# Substitutions in a nanobody against a YcfA family protein

The target was a bacterial YcfA family protein.

Target sequence: MQRDKSKVEKGLLTKGFRVNENDHHYFIYYTQECKKTTVKTKTSHTKKMKTISDHLLSQMAKQCRLTKSDFLDLIDCPLTQDKYEQILKDRDILK

Starting nanobody, numbered sequentially: QVQLVESGGGLVQAGASLRLSCAASGSSAVNNVMQMGWYRQAPGKQRELVAAILVANGNANYADSVKGRFTISRDRAKNMVYLQMNSLKPEDTAVYYCNFYYYDDGDLEKSWGQGTQVTVSS

Backbone model:
Amino acid sequence: MQRDKSKVEKGLLTKGFRVNENDHHYFIYYTQECKKTTVKTKTSHTKKMKTISDHLLSQMAKQCRLTKSDFLDLIDCPLTQDKYEQILKDRDILK
Amino acid sequence: QVQLVESGGGLVQAGASLRLSCAASGSSAVNNVMQMGWYRQAPGKQRELVAAILVANGNANYADSVKGRFTISRDRAKNMVYLQMNSLKPEDTAVYYCNFYYYDDGDLEKSWGQGTQVTVSS
Repeated sequence: MQRDKSKVEKGLLTKGFRVNENDHHYFIYYTQECKKTTVKTKTSHTKKMKTISDHLLSQMAKQCRLTKSDFLDLIDCPLTQDKYEQILKDRDILK
Repeated sequence: QVQLVESGGGLVQAGASLRLSCAASGSSAVNNVMQMGWYRQAPGKQRELVAAILVANGNANYADSVKGRFTISRDRAKNMVYLQMNSLKPEDTAVYYCNFYYYDDGDLEKSWGQGTQVTVSS
């Protein structure tokens, strides 16, 4: 199932991801203590592409260290930043 | 496209404070700004992130070199971003640029200001 690119990007920004010019087109996760992490994903900046395919959503989920189902919950709101950060800590991706 | 104008730069002594401001205009896309930030570039160096703030919740992040001394803030109603710079050091000498990320016609776009010079003398 595909998603609107802008809705996915806004979801990432709402859940602690930031865009940084020096990291060229990446959304990078910053912790609730505002610490930059190595967790990052990106979207296409091709002007005509307005959706993200199911395959690309699966790739983004892996980059965010989530199952596809959890990634969609992160974007669509039910998975909060607090819970996401705890998942990352439980998997030893964050300390 | 959103146009950005910085102000507040100048020449100051070490230990002084400055406050930079950046105002957005020139497009209805100013209502769709998601992230605001400040970068700086010293002579002979690459442009580096100083601070960024998410518009929706006000959460900010800072470069380690300025943490505790600089504060980024925003005014959502006026589409402005500020950088309060305290305890300035000669190492803070640079051109400071503001930067906005915003949606325009469903695409995430960015704009840069022209830059404002900050010079800190010992």

All structures and binding outcomes here were computed, not measured.

Step 1. Y101L, Y103L and G106L put three leucines into the binder's CDR3 loop. The starting design could not be placed reliably on the target, so the old residues' contacts were unknown. With these substitutions, binding was predicted to weaken. The variant had no dependable placement either, leaving the loss unexplained.

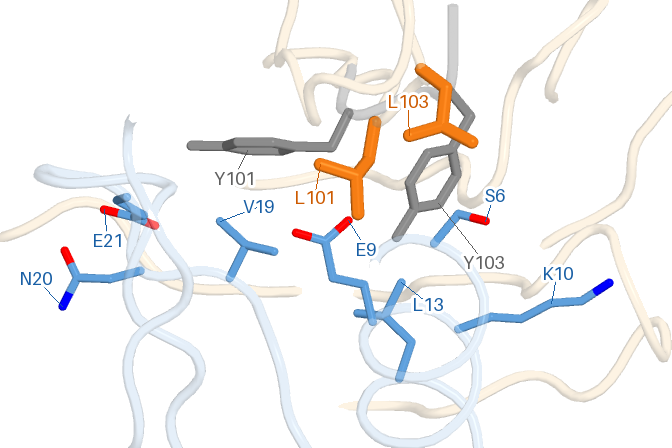
Y103L and Y101L near target Glu9, Lys10, Leu13 and Val19, with old side chains gray, new ones orange and target residues blue. Dashes in these pictures mark polar contacts in a single prediction; the discussion ignores those that don't recur across predictions.

Step 2. N59D in CDR2 and G106W in CDR3 also replaced residues with no known partners. When introduced into the starting design, they impaired predicted binding. No trustworthy complex emerged to show whether the charge or the bulk was responsible.

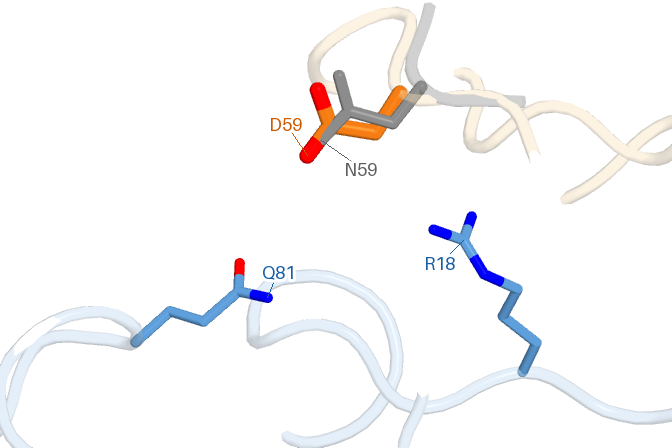
N59D with target Arg18 and Gln81.

Step 3. Y103L, D105N and L108Y were examined next, all at CDR3 positions of unknown contact. Predicted binding was diminished by them. The placement stayed uncertain, and the starting sequence remained the working design.

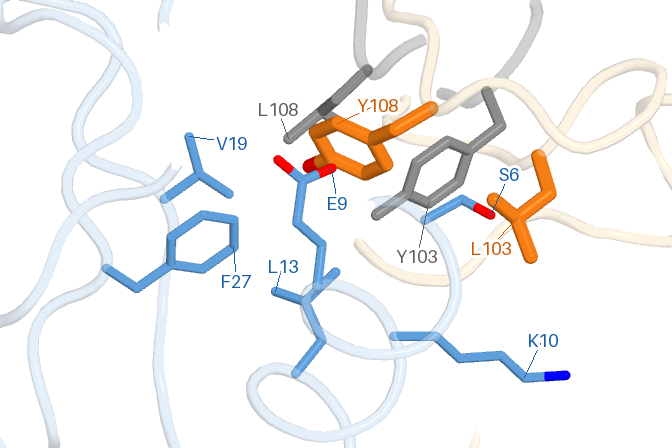
L108Y and Y103L with target Glu9, Lys10, Leu13 and Phe27.

Step 4. K110Q removed a positive charge from CDR3, where the lysine had no assignable contacts. The variant was expected to bind far more tightly and became the working design. The binder could now be placed, with Gln110 just grazing target Val19 and Glu21. Such light contact suggested that losing lysine mattered more than any bond glutamine made.

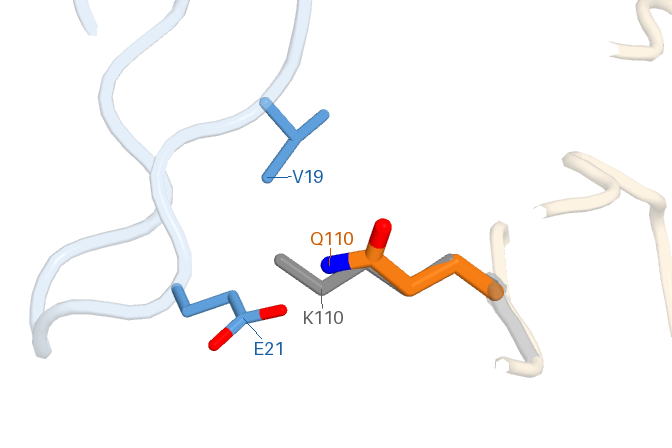
K110Q near target Val19 and Glu21, with the old binder overlaid on the new pose.

Step 5. L54I, Y101L and D107E came together. Binder Leu54 had rested on target Thr14, and Asp107 had brushed target Lys47 and Lys50. Binder Tyr101 had lain against target Leu13 and Arg18, hydrogen-bonding to the Val19 backbone. With the three applied, binding was predicted to strengthen, and all were kept. Ile54 stayed on target Thr14, Leu101 met target Leu13 and Val19, and Glu107 reached target Lys47. Binder Gln35 gained a hydrogen bond to the target's Phe17 backbone. Leucine's hydrophobic fit and glutamate's longer reach may both have helped.

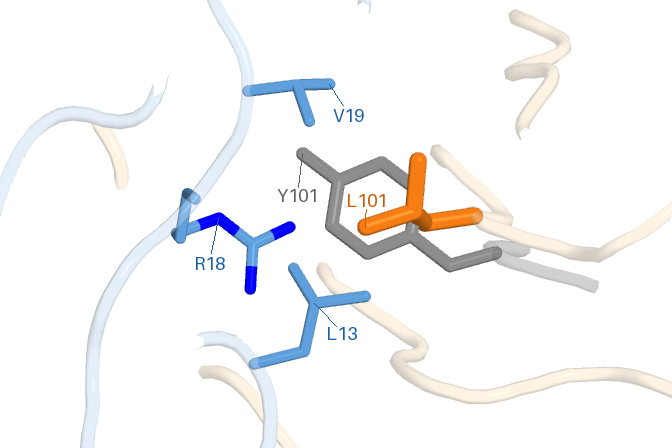
Y101L with target Leu13, Arg18 and Val19.

Step 6. N57T replaced a CDR2 asparagine that skimmed target Thr14. In this binder it had essentially no effect on predicted binding and was not kept. Thr57 made no lasting contact, suggesting a peripheral position.

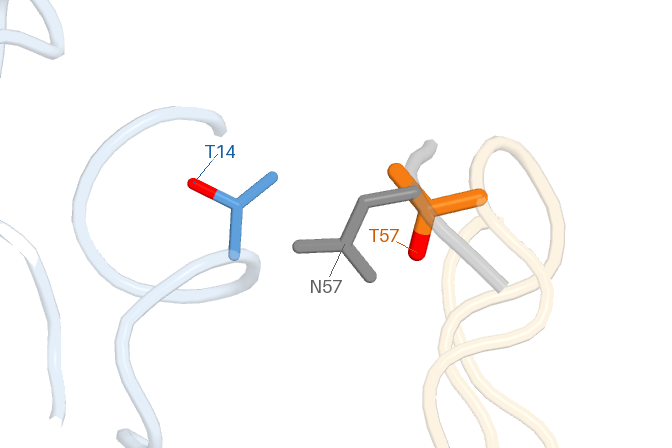
N57T with target Thr14.

Step 7. I54L, Y103F and Q110K were examined together. Binder Ile54 had touched target Thr14, while Tyr103 lay against target Ser6 and Lys10 and hydrogen-bonded to Glu9. Binder Gln110 had bonded to the target backbone at Asn20 and Glu21 and leaned on His24. Predicted binding was greatly diminished, and the set was dropped. Lys110 kept glutamine's contacts, but Phe103 lacked the hydrogen bond and Leu54 moved to target Arg18. The binder shifted, breaking the bonds from its Gln35 to the target's Leu13 and Phe17 backbone. Step 4 made the returning lysine a suspect, though it was not isolated here.

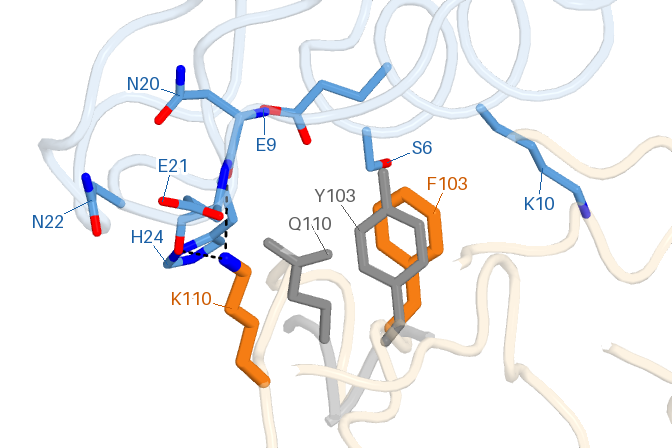
Q110K and Y103F with target Glu9, Lys10, Asn20, Glu21 and His24.

Step 8. L108F and Q110W added two aromatic side chains to CDR3. Binder Leu108 had contacted target Leu13 and Phe27, its backbone bonding to His24, while Gln110 held target Asn20, Glu21 and His24. The variant was expected to bind far less tightly than the working design. Both rings spread across target Val19 and His24, but the binder moved and its Gln35 lost the same backbone bonds. The added bulk probably displaced it.

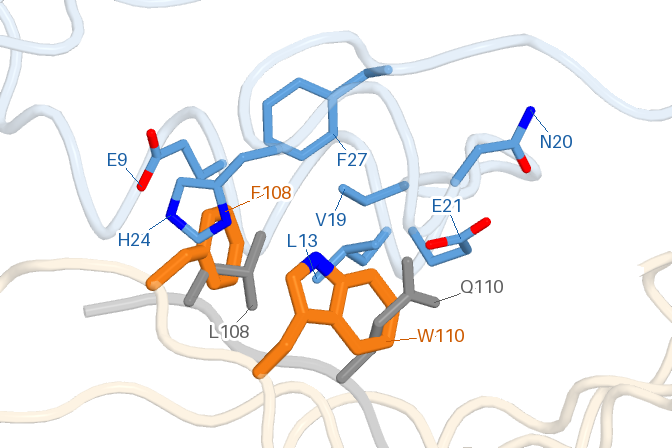
L108F and Q110W with target Leu13, Val19, His24 and Phe27.

Step 9. L108I and Q110L changed the same binder residues, the leucine beside target Leu13 and Phe27 and the glutamine bonded to target Asn20 and Glu21. With both applied, binding was predicted to strengthen, and they were carried forward. Ile108 fitted against target Glu9, Val19, His24 and Phe27, retaining its backbone bond, and Leu110 covered target Val19 and His24. Compact hydrophobic packing apparently outweighed the lost hydrogen bonds, including those from binder Gln35 and Asn99 to target Arg18.

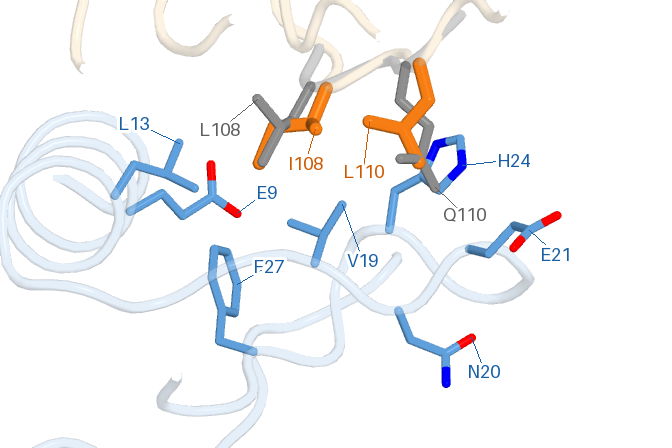
L108I and Q110L with target Glu9, Val19, His24 and Phe27.

Step 10. Y103F removed the hydroxyl from a tyrosine that bonded to target Glu9 and rested on Lys10. Introduced alone, it left predicted binding about the same and was not kept. Phe103 lay against target Lys10 and Leu13, so nonpolar contact may have offset the missing bond.

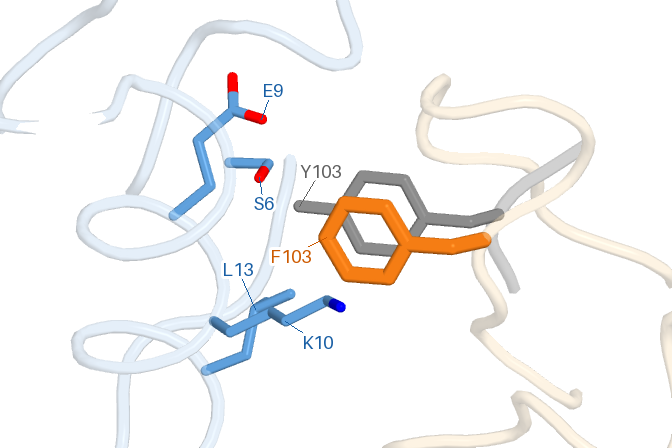
Y103F with target Ser6, Glu9, Lys10 and Leu13.

Step 11. V33P was examined alongside Y103F. Binder Val33, in CDR1, had no stable contact, whereas Tyr103 met target Glu9 and Lys10. Predicted binding was essentially unaffected, and the working design stood. Pro33 did not engage the target and Phe103 behaved as before, so proline seemed merely tolerated.

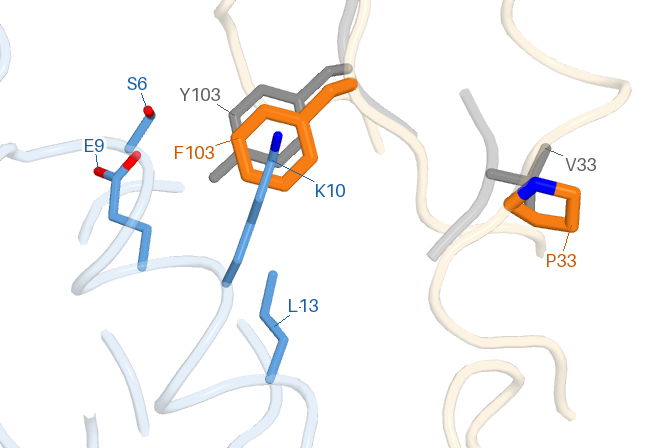
Y103F and V33P with target Glu9, Lys10 and Leu13.

Step 12. I108V trimmed one carbon from the side chain touching target Glu9, Val19, His24 and Phe27. The variant was expected to bind less tightly than the working design. Val108 kept its backbone bond to target His24 but packed only against Val19. Valine was probably too short to fill this site.

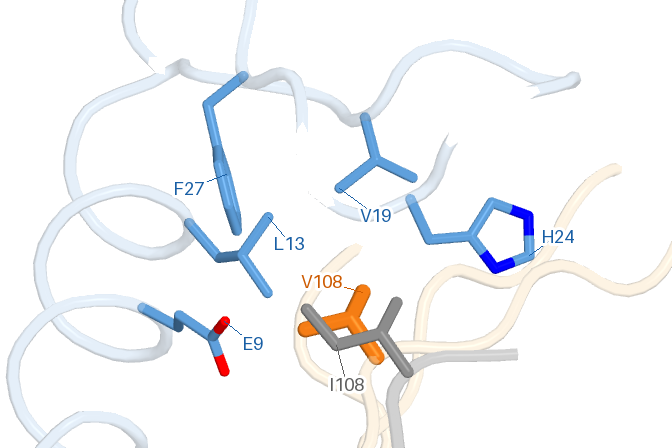
I108V with target Glu9, Val19, His24 and Phe27.

Step 13. N61H, I108F and L110Y introduced three rings. Binder Asn61, in CDR2, had touched target Gln32, while Ile108 and Leu110 shared the target surface around Val19 and His24. With these applied, binding was predicted to weaken sharply, and they were discarded. The binder could no longer be placed reliably. Crowding at 108 and 110 would fit step 8, but there were no contacts to confirm it.

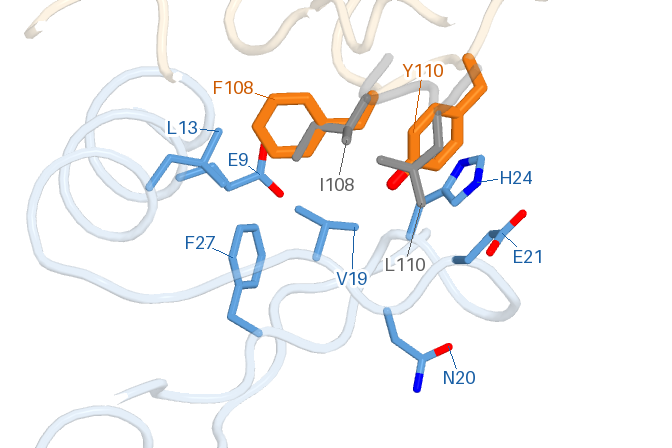
I108F and L110Y with target Leu13, Val19, His24 and Phe27.

Step 14. A52L, N61D and L110S replaced a CDR2 alanine that grazed target Arg18, the asparagine on target Gln32 and the leucine on target Val19 and His24. Together they severely impaired predicted binding and were dropped. Leu52 reached target Arg18 and Asp61 formed a salt bridge with it, but Ser110 lost target Val19. The binder shifted, and its Gln35 let go of target Leu13. The salt bridge apparently could not compensate.

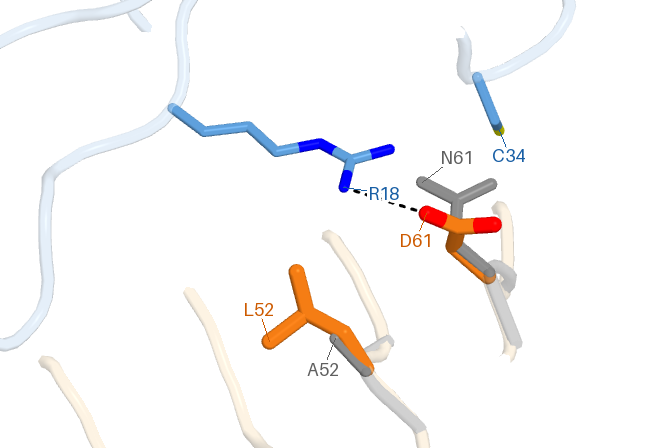
N61D and A52L near target Arg18 and Cys34, with the old binder overlaid on the new pose.

Step 15. L101Y and E109R were examined as a pair. Binder Leu101 had sat on target Leu13 and Val19, and Glu109 had scarcely reached target His24. Predicted binding was greatly diminished, and neither was kept. Tyr101 regained its bond to the target's Val19 backbone, but Arg109 lay near target Lys47, and binder Lys67 lost a salt bridge to target Glu33. Repulsion between positive charges was a plausible cause, though tyrosine may have contributed.

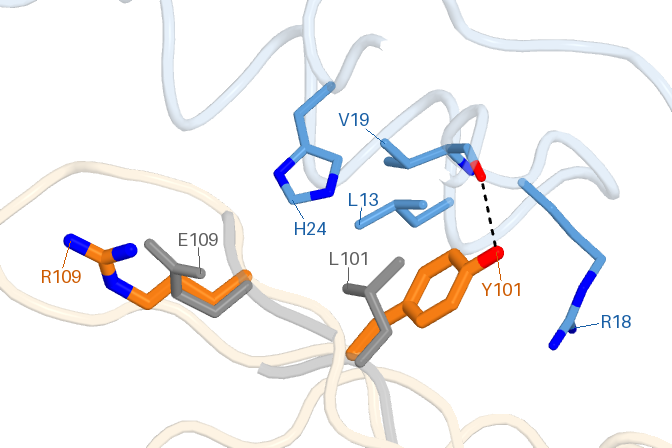
L101Y and E109R with target Leu13, Arg18, Val19 and His24.

Step 16. A52N and G106K replaced the alanine at the edge of target Arg18 and a glycine with no steady partner. The variant was expected to bind about as well as the working design and was not adopted. Asn52 hydrogen-bonded to target Arg18, while Lys106 stayed free. The new bond may only have replaced bonds to water.

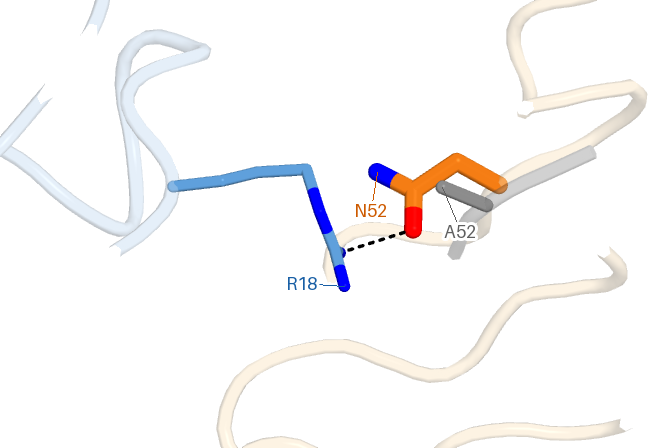
A52N with target Arg18.

Step 17. M36V in CDR1 accompanied Y103F and G106K. Of the old residues, only Tyr103 had steadily touched the target, at Glu9 and Lys10. With all three applied, binding was predicted to strengthen, and they were kept. Phe103 lay across target Glu9, Lys10 and Leu13, Lys106 brushed target Ser6, and Val36 made no lasting contact. Binder Gln35 and Asn99 regained their bonds to target Arg18. Val36 may have adjusted its neighbours indirectly, but it was never tried alone.

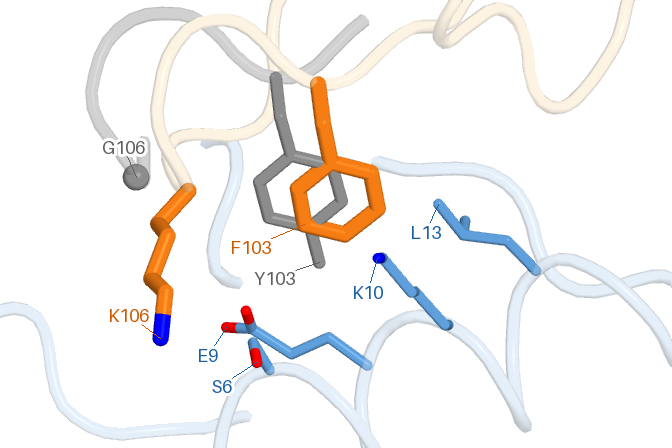
Y103F and G106K with target Ser6, Glu9, Lys10 and Leu13.

Step 17 gave the best design overall, predicted to bind far better than the start. It carried M36V, L54I, Y101L, Y103F, G106K, D107E, L108I and K110L, the last by way of glutamine.

Final sequence: QVQLVESGGGLVQAGASLRLSCAASGSSAVNNVMQVGWYRQAPGKQRELVAAIIVANGNANYADSVKGRFTISRDRAKNMVYLQMNSLKPEDTAVYYCNFLYFDDKEIELSWGQGTQVTVSS

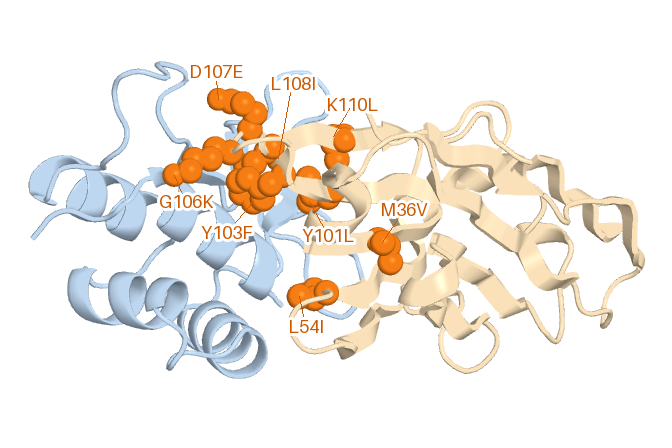
The final complex, with the target pale blue, the binder pale orange and side chains that differ from the start as orange spheres.

The predictions favored a hydrophobic CDR3 face over target Leu13, Val19, His24 and Phe27, with leucine at binder 101 and 110, isoleucine at 108, and phenylalanine or tyrosine at 103. Beside it they favored polar partners: binder Gln35 for the target's Leu13 and Phe17 backbone, and binder Gln35, Tyr39 and Asn99 for target Arg18. Binder Ile54 covered target Thr14, and binder Leu49, Asn61, Tyr62 and Asp64 met the target loop from Tyr30 to Cys34.

They disfavored lysine at binder 110 and valine at 108, each compared singly. Combined substitutions also argued against aromatic rings at 108 and 110, serine at 110 and arginine at 109. Overall, they favored medium-sized nonpolar side chains that filled the central site without moving the binder.